Researcher: The target is a DUF3168 domain-containing protein from Actinomycetes: MTDRFDTVLADLVRELREAGIGRVDWDPSRLIAPCAVVTLTELEPGTLDGDLTATWETVLIAPDLSRTASIRQLASLLGAALTVIDTDDRIRASSVSLPSSGQHRLPALIITHTTPVKGT

The starting antibody Fv, with heavy (HC) and light (LC) chains each numbered sequentially, is: VH: QVQLKESGPGLVAPSQSLSITCTVSGFSLTSRGVHWVRQPPGKGLEWLGIIRYIGIIEYDSALMSRLSISKDNSKSQVFLKMNSLQSTDTAMYYCASGRFFRRLPLEYWGQGTLVTVSA VL: DVLMTQTPLSLPVSLGDQASISCRSSQILLAIKGKAYLEWYLQKPGQSPKLLIYKTSNRASGVPDRFSGSGSGTDFTLKISGVEAEDLGVYYCFQSQIAPDTFGGGTQLEIK

Backbone model:
């Protein structure tokens, strides 16, 4: 079953929230850690007429705590996210800043994954 | 047509701060991220960081304590700031971008702006 | 951080020859599906870098089919069949599989 990318995005956000990630959005402007951001990073032709393959990057962001506490937060976020996301590419550890936190660096995991979406 | 153009201070004293502006045209910063890359004279390319189209920022791990990246979508400008400059920060500084939404590859590059850190 | 080591540092060739440039990573660039996020860029003298290859083996738009990329794990190769004068410059590999993104040190292609 294939949906438009905006429907798939909404479903991803909803499912991640239901999996226990309390703050999830595609617009990070008001998010604070711990949170997840779902971003579209690519659309390319799929194998079927009219279908596209969307590449998502779901960014799991922990608060800047002690090193051990931050790792536990990321592990908890990852465990929740993987009940929703069937990762088929990569997961990267990174350090990111949210728009709401200015230059503050936060520990993050970035999940790259794909879904089919409708072209129309 | 997609264009990126860097504008920087040229010469900066050690221990001071660097500020470079990347002005983009032919696309919206709400639909494409912008990377920063530098190249010391006679040396290789060094990735510095990215501001994603949604506003999430990633940094090089070695420089992240001295770097900040920000943008103003309405002005089509991306900013690189670096504190505590050393002579090893002398380099050509580039901004680069890909196609709609894509983090990679870097299809479009600015011409670069040379920054020299010298007493 | 992933160190990307390119060999050779300098590669003199005659026009029409095949050239082969190696890029080795200090860590396995493991792709769960498909090809690793590994790119090749050409920087001609006095110019900004230009994309040649992305995701290991995909040619960018407008890049001639004499350029090909391959590899997996720690070993990646750019091949140029039938080198032309316009191919002069420095070739860089670039990985974004493991954060932070890192460039290789470069390989100078020069005509004998």
């Amino acid at each position: 079953m294939t949906d438009r990318f905006d429907t798939v995005l909404a479903d991803l956000v909803r499912e991640l929230r239901e999996a226990g990630i309390g703050r999830v959005d595609w617009d990070p402007s008001r998010l604070i850690a711990p949170c997840a951001v779902v971003t579209l990073t690519e659309l390319e032709p799929g194998t079927l007429d009219g279908d596209l393959t969307a590449t998502w990057e779901t960014v799991l962001i922990a608060p800047d705590l002690s090193r051990t506490a931050s790792i536990r937060q990321l592990a908890s976020l990852l465990g929740a996210a993987l009940t929703v996301i069937d990762t088929d590419d990569r997961i990267r550890a990174s350090s990111v800043s949210l728009p709401s936190s200015g230059q503050h660096r936060l520990p993050a995991l970035i999940i790259t994954h794909t879904t089919p979406v409708k072209g129309t | 047509q997609v264009q990126l153009k860097e504008s920087g201070p040229g010469l900066v004293a050690p221990s001071q701060s660097l500020s470079i502006t990347c002005t983009v045209s032919g696309f919206s910063l709400t639909s494409r991220g912008v990377h920063w890359v530098r190249q010391p004279p006679g040396k290789g390319l060094e990735w510095l960081g990215i501001i994603r189209y949604i506003g999430i920022i990633e940094y090089d791990s070695a420089l992240m304590s001295r770097l900040s990246i920000s943008k103003d979508n309405s002005k089509s400008q991306v900013f690189l700031k670096m504190n505590s400059l050393q002579s090893t920060d002398t380099a050509m500084y580039y901004c680069a971008s890909g196609r709609f939404f894509r983090r990679l590859p870097l299809e479009y590059w600015g011409q670069g702006t040379l920054v020299t850190v010298s007493a | 951080d992933v160190l990307m080591t390119q060999t050779p540092l300098s590669l003199p060739v005659s026009l029409g020859d095949q050239a082969s440039i190696s890029c080795r990573s200090s860590q396995i660039l493991l792709a769960i599906k498909g090809k690793a996020y590994l790119e090749w860029y050409l920087q001609k003298p006095g110019q900004s870098p230009k994309l040649l290859i992305y995701k290991t083996s995909n040619r960018a738009s407008g890049v001639p089919d004499r350029f090909s990329g391959s590899g997996s794990g720690t070993d990646f190769t750019l091949k140029i069949s039938g080198v032309e004068a316009e191919d002069l410059g420095v070739y860089y590999c670039f990985q974004s599989q493991i954060a932070p993104d890192t460039f290789g040190g470069g390989t100078q292609l020069e005509i004998k």

Modeller: All structures and binding effects here are computed, not measured.

Researcher: The first mutant combines HC G55A, HC Y59K and LC Y37D. What do the original residues touch, and how does it fare?

Modeller: HC G55 grazes target S97 and P99, while HC Y59 hydrogen-bonds to target Q103 and rests against R105. LC Y37 hydrogen-bonds to target D89 and lies against D89 and R90. The mutant is predicted to destabilize the complex greatly, and it has no reliable pose. Charge repulsion is a plausible cause, since lysine would sit near an arginine and aspartate near another aspartate, but the changes cannot be separated. The starting design remains the parent, on which the next mutant is built.

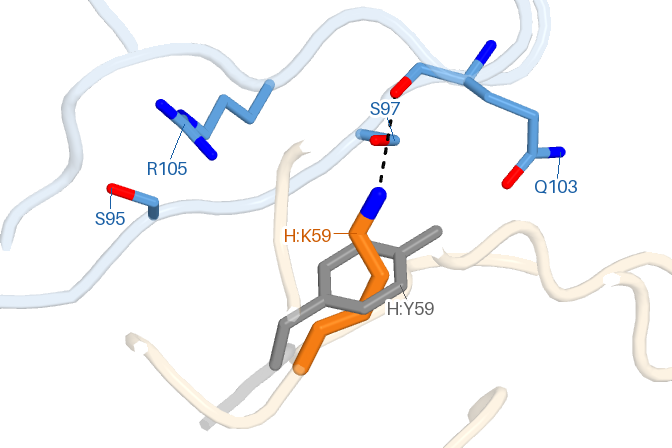
HC Y59K with target S95, S97, Q103 and R105, showing the old side chain in gray, the new one in orange and the target's residues in blue. These views use one predicted model apiece and draw its polar contacts as dashes; the text follows the consensus of the predictions, so the two can differ.

Researcher: What about HC F101L with HC R103L?

Modeller: Both are in CDR-H3. HC F101 leans on target L40 and T41, and HC R103 sits near the similarly positive target R92. Predicted stability is about the same, so the parent stays. HC L101 keeps the same partners, suggesting that a smaller hydrophobic side chain can cover this patch. HC L103 only brushes target E57, and removing the positive charge brings no evident gain here.

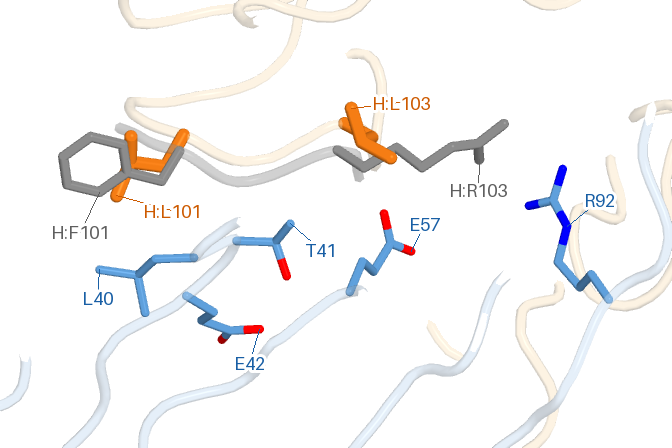
HC F101L and HC R103L with target L40, T41, E42, E57 and R92.

Researcher: And if HC R103L is paired with HC R32Y?

Modeller: HC R32, in CDR-H1, has no consistent contact with the target, and HC R103 is again near target R92. This pair is predicted to leave stability essentially unchanged and is not kept. HC Y32 makes no lasting contact either, and HC L103 just skims target E57. Neither seems to add enough contact to matter.

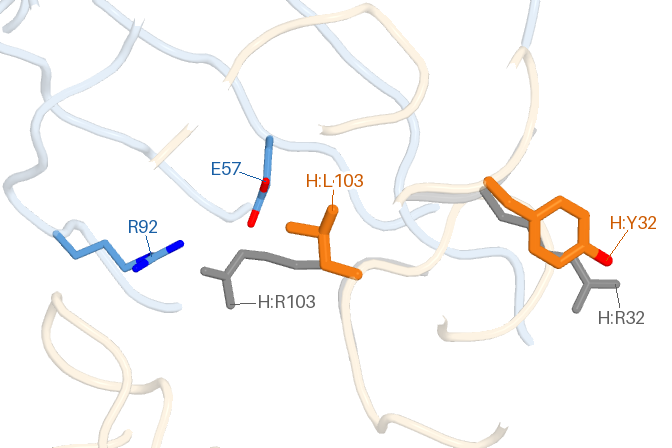
HC R103L and HC R32Y, with target E57 and R92 drawn.

Researcher: What happens with HC F101L plus HC L106M?

Modeller: HC F101 sits on target L40 and T41, whereas HC L106, also in CDR-H3, has no regular target partner. The pair is predicted to destabilize the complex and is dropped. No dependable pose emerges. Since HC F101L was tolerated earlier, suspicion falls on the methionine, which might alter how the loop is supported, though contacts do not explain the loss.

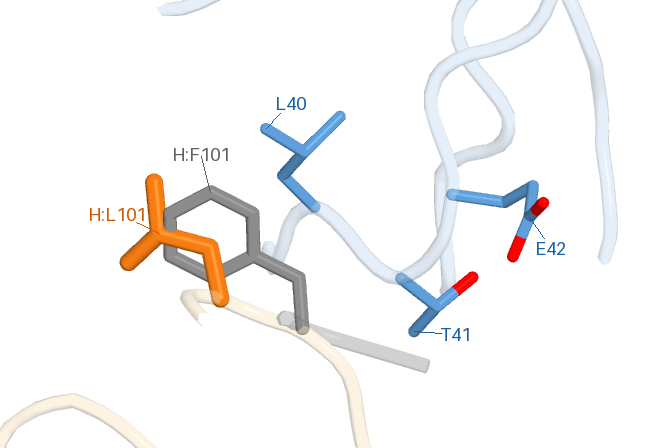
HC F101L beside target L40, T41 and E42.

Researcher: How does HC L106M do alongside LC I32L?

Modeller: HC L106 makes no persistent contact, while LC I32, in CDR-L1, nestles against target D88 and D89. Together the changes are predicted to destabilize the complex severely, leaving the binding pose uncertain and the parent in place. Both mutants with HC L106M have lost ground, which adds to the suspicion, but a contribution from LC I32L cannot be excluded.

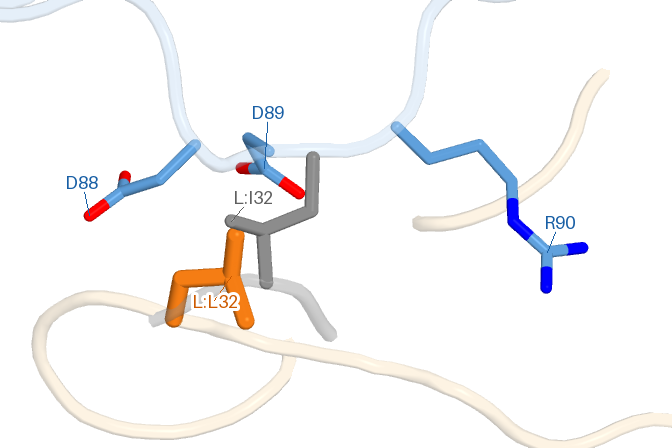
LC I32L beside target D88, D89 and R90.

Researcher: Suppose HC F101L comes with HC E107D.

Modeller: HC F101 contacts target L40 and T41, and HC E107, in CDR-H3, has no steady partner on the target. This mutant is predicted to stabilize the complex and becomes the parent. HC L101 holds the same patch, HC D107 still makes no lasting contact, and LC I32 loses its contact with target D88. The contacts do not account for the gain. The shorter acidic side chain may subtly reshape the loop, but neither change is tested alone.

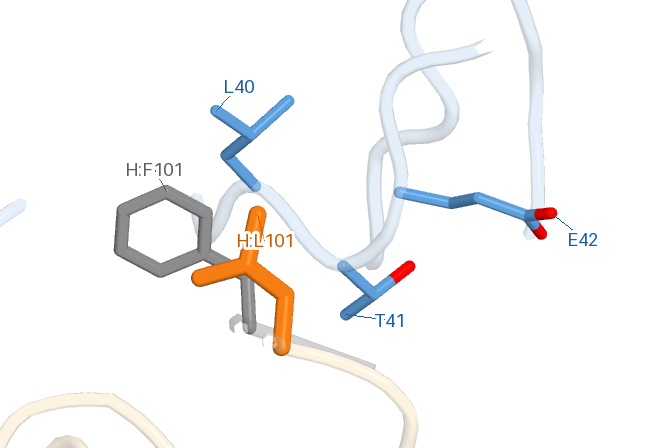
HC F101L with target L40, T41 and E42.

Researcher: From that parent, what do HC E58V and HC L101F do?

Modeller: HC E58, in CDR-H2, forms a salt bridge with target R92 and a hydrogen bond with S94. HC L101 rests on target L40 and T41. The prediction is that the pair strongly destabilizes the complex, so it is set aside. There is no trustworthy pose. Phenylalanine already fitted in the starting design, so the likelier cause is the valine, which can supply neither of glutamate's polar interactions.

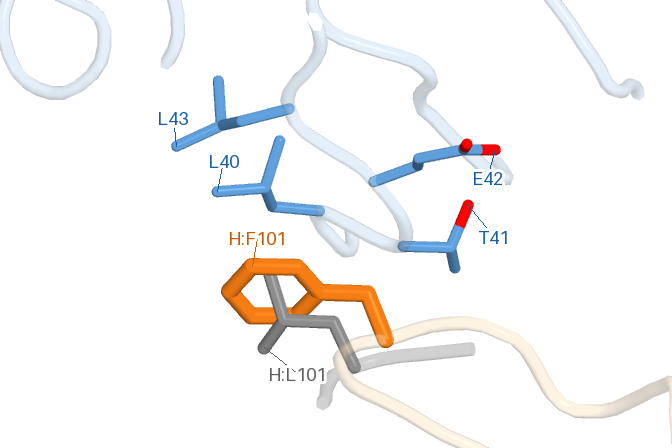
HC L101F laid onto the parent's pose, with target L40, T41, E42 and L43.

Researcher: What about HC R103D together with LC A99N?

Modeller: HC R103 is close to target R92, and LC A99, in CDR-L3, fits against target S94. These changes are predicted to destabilize the complex and are not carried forward. HC D103 now lies near target E57, exchanging one like-charge pairing for another. LC N99 only grazes target R92, A93 and S94, and the salt bridge from LC D101 to target R92 disappears. With both charges nearby, HC position 103 may be awkward for either sign, and the larger asparagine may disturb CDR-L3.

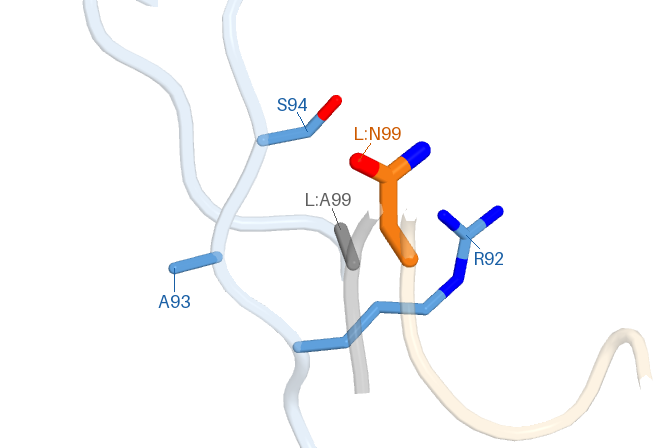
LC A99N with target R92, A93 and S94.

Researcher: How does the mutant with HC G55W and HC R103W fare?

Modeller: HC G55, in CDR-H2, lightly touches target S97 and P99, and HC R103 neighbours target R92. The two tryptophans are predicted to destabilize the complex sharply, and the parent stands. No pose is convincing. Either large ring could crowd the interface, and the glycine may also permit a backbone turn that other residues resist.

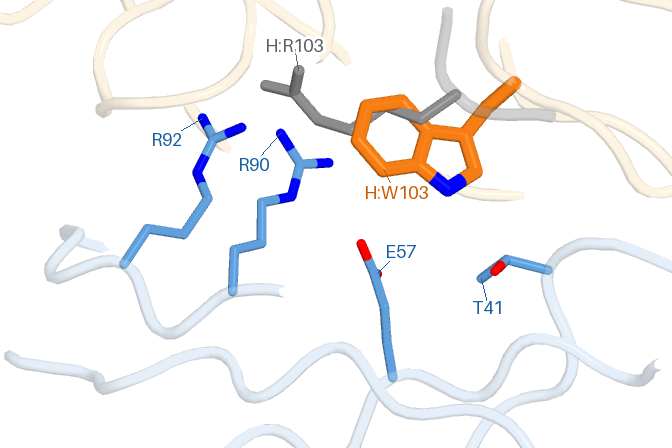
HC R103W with target T41, E57, R90 and R92.

Researcher: Next come HC R52S, HC I57T and LC A99D.

Modeller: HC R52 makes a salt bridge with target E57, although it is also near R92. HC I57 lies against target S97, and their backbones hydrogen-bond. LC A99 contacts target S94. This combination is predicted to destabilize the complex greatly and is discarded, with no clear pose to inspect. Serine cannot replace the salt bridge, and aspartate puts charge where a methyl group fitted. Threonine could in principle keep the backbone bond, but each change's share is unknown.

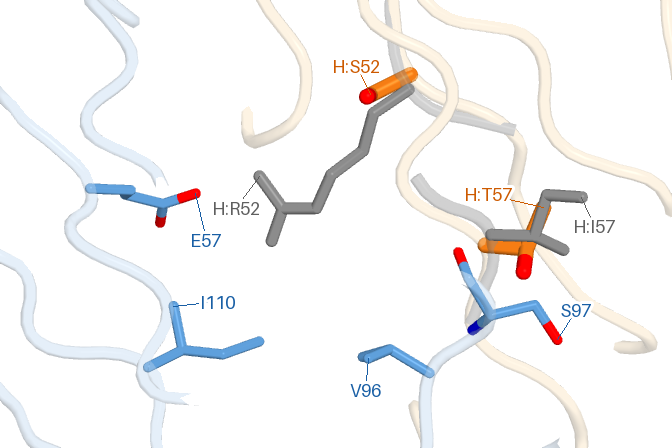
HC I57T and HC R52S laid onto the parent's pose, with target E57, V96, S97 and I110.

Researcher: What of HC G55L, HC R103Y and LC S96D?

Modeller: HC G55 skims target S97 and P99, and HC R103 is near target R92. LC S96 has backbone hydrogen bonds with target R90 and R92. The trio is predicted to destabilize the complex severely, so the parent is retained. Aspartate near arginines might seem attractive, but the pose is too uncertain to show any pairing. Every replacement of HC G55 has accompanied a large loss, consistent with a need for glycine, although other changes were always present.

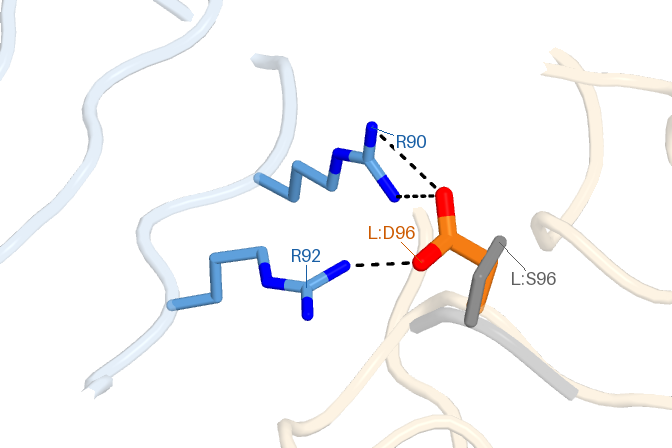
LC S96D beside target R90 and R92.

Researcher: And HC Y53D with LC D101G?

Modeller: HC Y53 rests on target L40 and hydrogen-bonds to its backbone, while LC D101 forms a salt bridge with target R92. The mutant is predicted to destabilize the complex by a wide margin and is not adopted. Its pose is unresolved. Aspartate lacks tyrosine's reach and nonpolar surface, and glycine has no charge to offer the arginine, so either could be responsible.

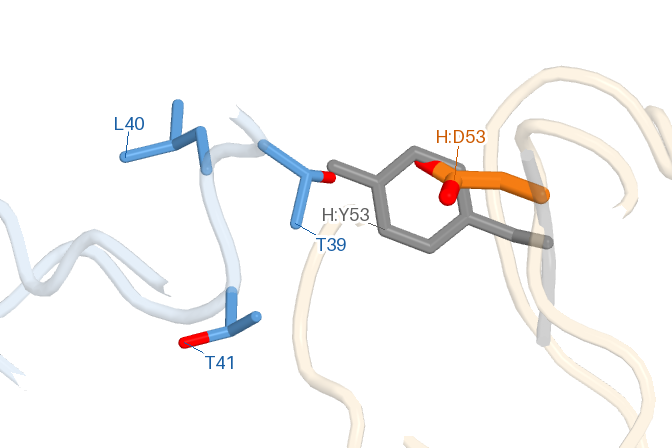
HC Y53D with target T39, L40 and T41.

Researcher: What follows from HC Y53W, HC I56S and HC L101N?

Modeller: HC Y53 has its hydrogen bond and packing at target L40. HC I56 sits against target V37, V59 and V96, and HC L101 covers target L40 and T41. These changes are predicted to destabilize the complex heavily, giving no reliable pose, and the parent stays. Serine and asparagine probably suit these largely hydrophobic patches poorly, while tryptophan adds bulk and lacks the tyrosine hydroxyl.

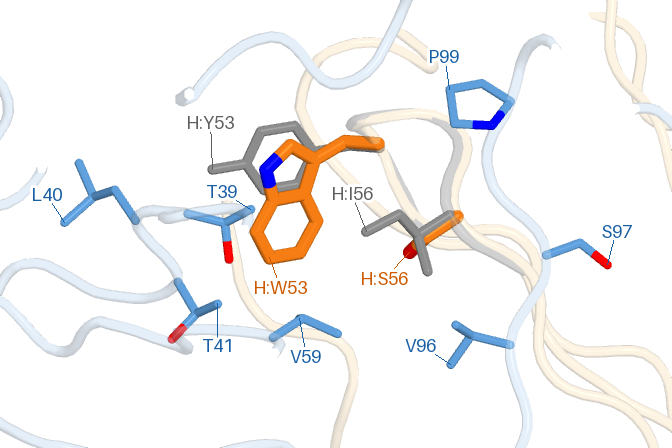
HC I56S and HC Y53W laid onto the parent's pose, with target T39, L40, T41, V59, V96, S97 and P99.

Researcher: How about HC R103L with LC I32L?

Modeller: HC R103 is near target R92, and in this parent LC I32 touches target D89. The pair is predicted to stabilize the complex, making this the new parent. HC L103 brushes target T41 and E57, and LC L32 stays against D89. Elsewhere, HC R52 gains packing with target E57, HC E58 with target I110, and LC S96 adds a hydrogen bond to target R90. Less repulsion and a reshaped light-chain side chain may let the surfaces settle together. Still, HC R103L appeared in neutral mutants and LC I32L in a much poorer one, so the benefit may depend on the combination or the parent.

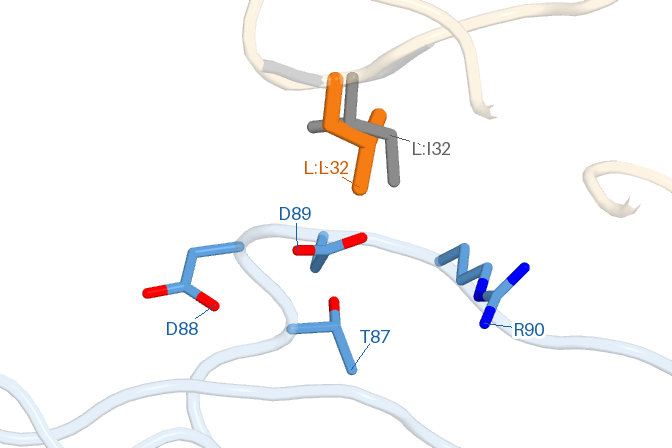
LC I32L with target T87, D88, D89 and R90.

Researcher: What do HC R32Y, HC Y59L and HC R99A do to this parent?

Modeller: Neither arginine contacts the target consistently. HC Y59 hydrogen-bonds to target Q103 and lies against R105. This mutant is predicted to stabilize the complex, and all three changes are kept. HC Y32 and A99 make no lasting contacts, and HC L59 only grazes target R105. In the framework, HC M64 gains packing against R105, while HC L67 loses its backbone hydrogen bond to it. The contacts do not clearly explain the gain. Shedding positive charge or relaxing the loops might help, and the tyrosine's hydrogen bond appears dispensable here.

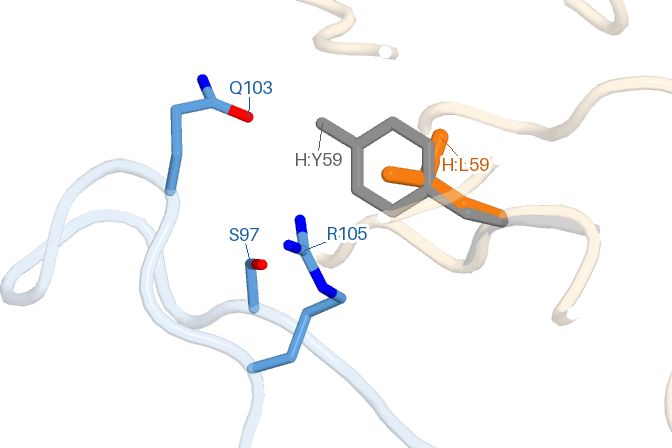
HC Y59L with target S97, Q103 and R105.

Researcher: Which design is best overall?

Modeller: That one, carrying HC R32Y, Y59L, R99A, F101L, R103L and E107D, plus LC I32L. Relative to the start, it is predicted to stabilize the complex greatly, and its interface is confidently modelled.

Its sequence is: VH: QVQLKESGPGLVAPSQSLSITCTVSGFSLTSYGVHWVRQPPGKGLEWLGIIRYIGIIELDSALMSRLSISKDNSKSQVFLKMNSLQSTDTAMYYCASGAFLRLLPLDYWGQGTLVTVSA VL: DVLMTQTPLSLPVSLGDQASISCRSSQILLALKGKAYLEWYLQKPGQSPKLLIYKTSNRASGVPDRFSGSGSGTDFTLKISGVEAEDLGVYYCFQSQIAPDTFGGGTQLEIK

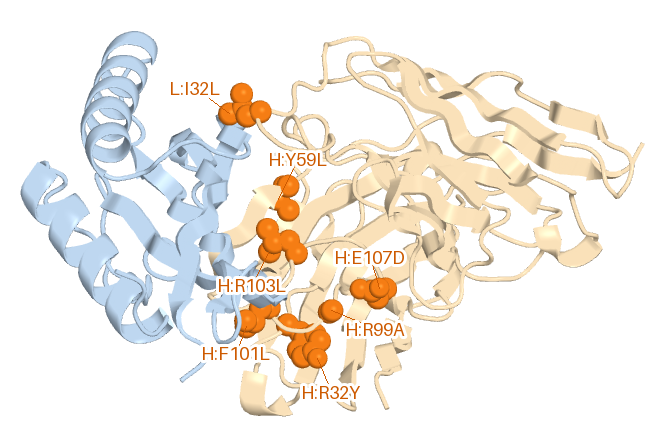
The whole final complex, with the target in pale blue, the binder in pale orange and side chains that differ from the start as orange spheres.

Researcher: What does this target want from a binder?

Modeller: The predictions favor hydrophobic cover for its nonpolar patches: HC I54 on target W26 and P28, HC I56 on target V37, V59 and V96, and HC L101 on target L40 and T41. HC Y53 adds an aromatic ring against target T39 and a hydrogen bond to the L40 backbone.

They also favor matched charges, with HC E58 and LC D101 at target R92, HC R52 at target E57, and HC R102 at target E42. Hydrogen bonds link HC I57 to the target S97 backbone, LC Y37 to target D89, and LC S96 to target R90, while the HC framework meets target Q103 and R105.

Among the residues tried, they favor uncharged leucine at HC 103, small side chains at LC 96 and 99, and keeping HC G55 and L106. They disfavor removing salt bridges, placing like charges together and putting polar residues on hydrophobic patches. Because every mutant combines changes, these position-by-position preferences remain inferences.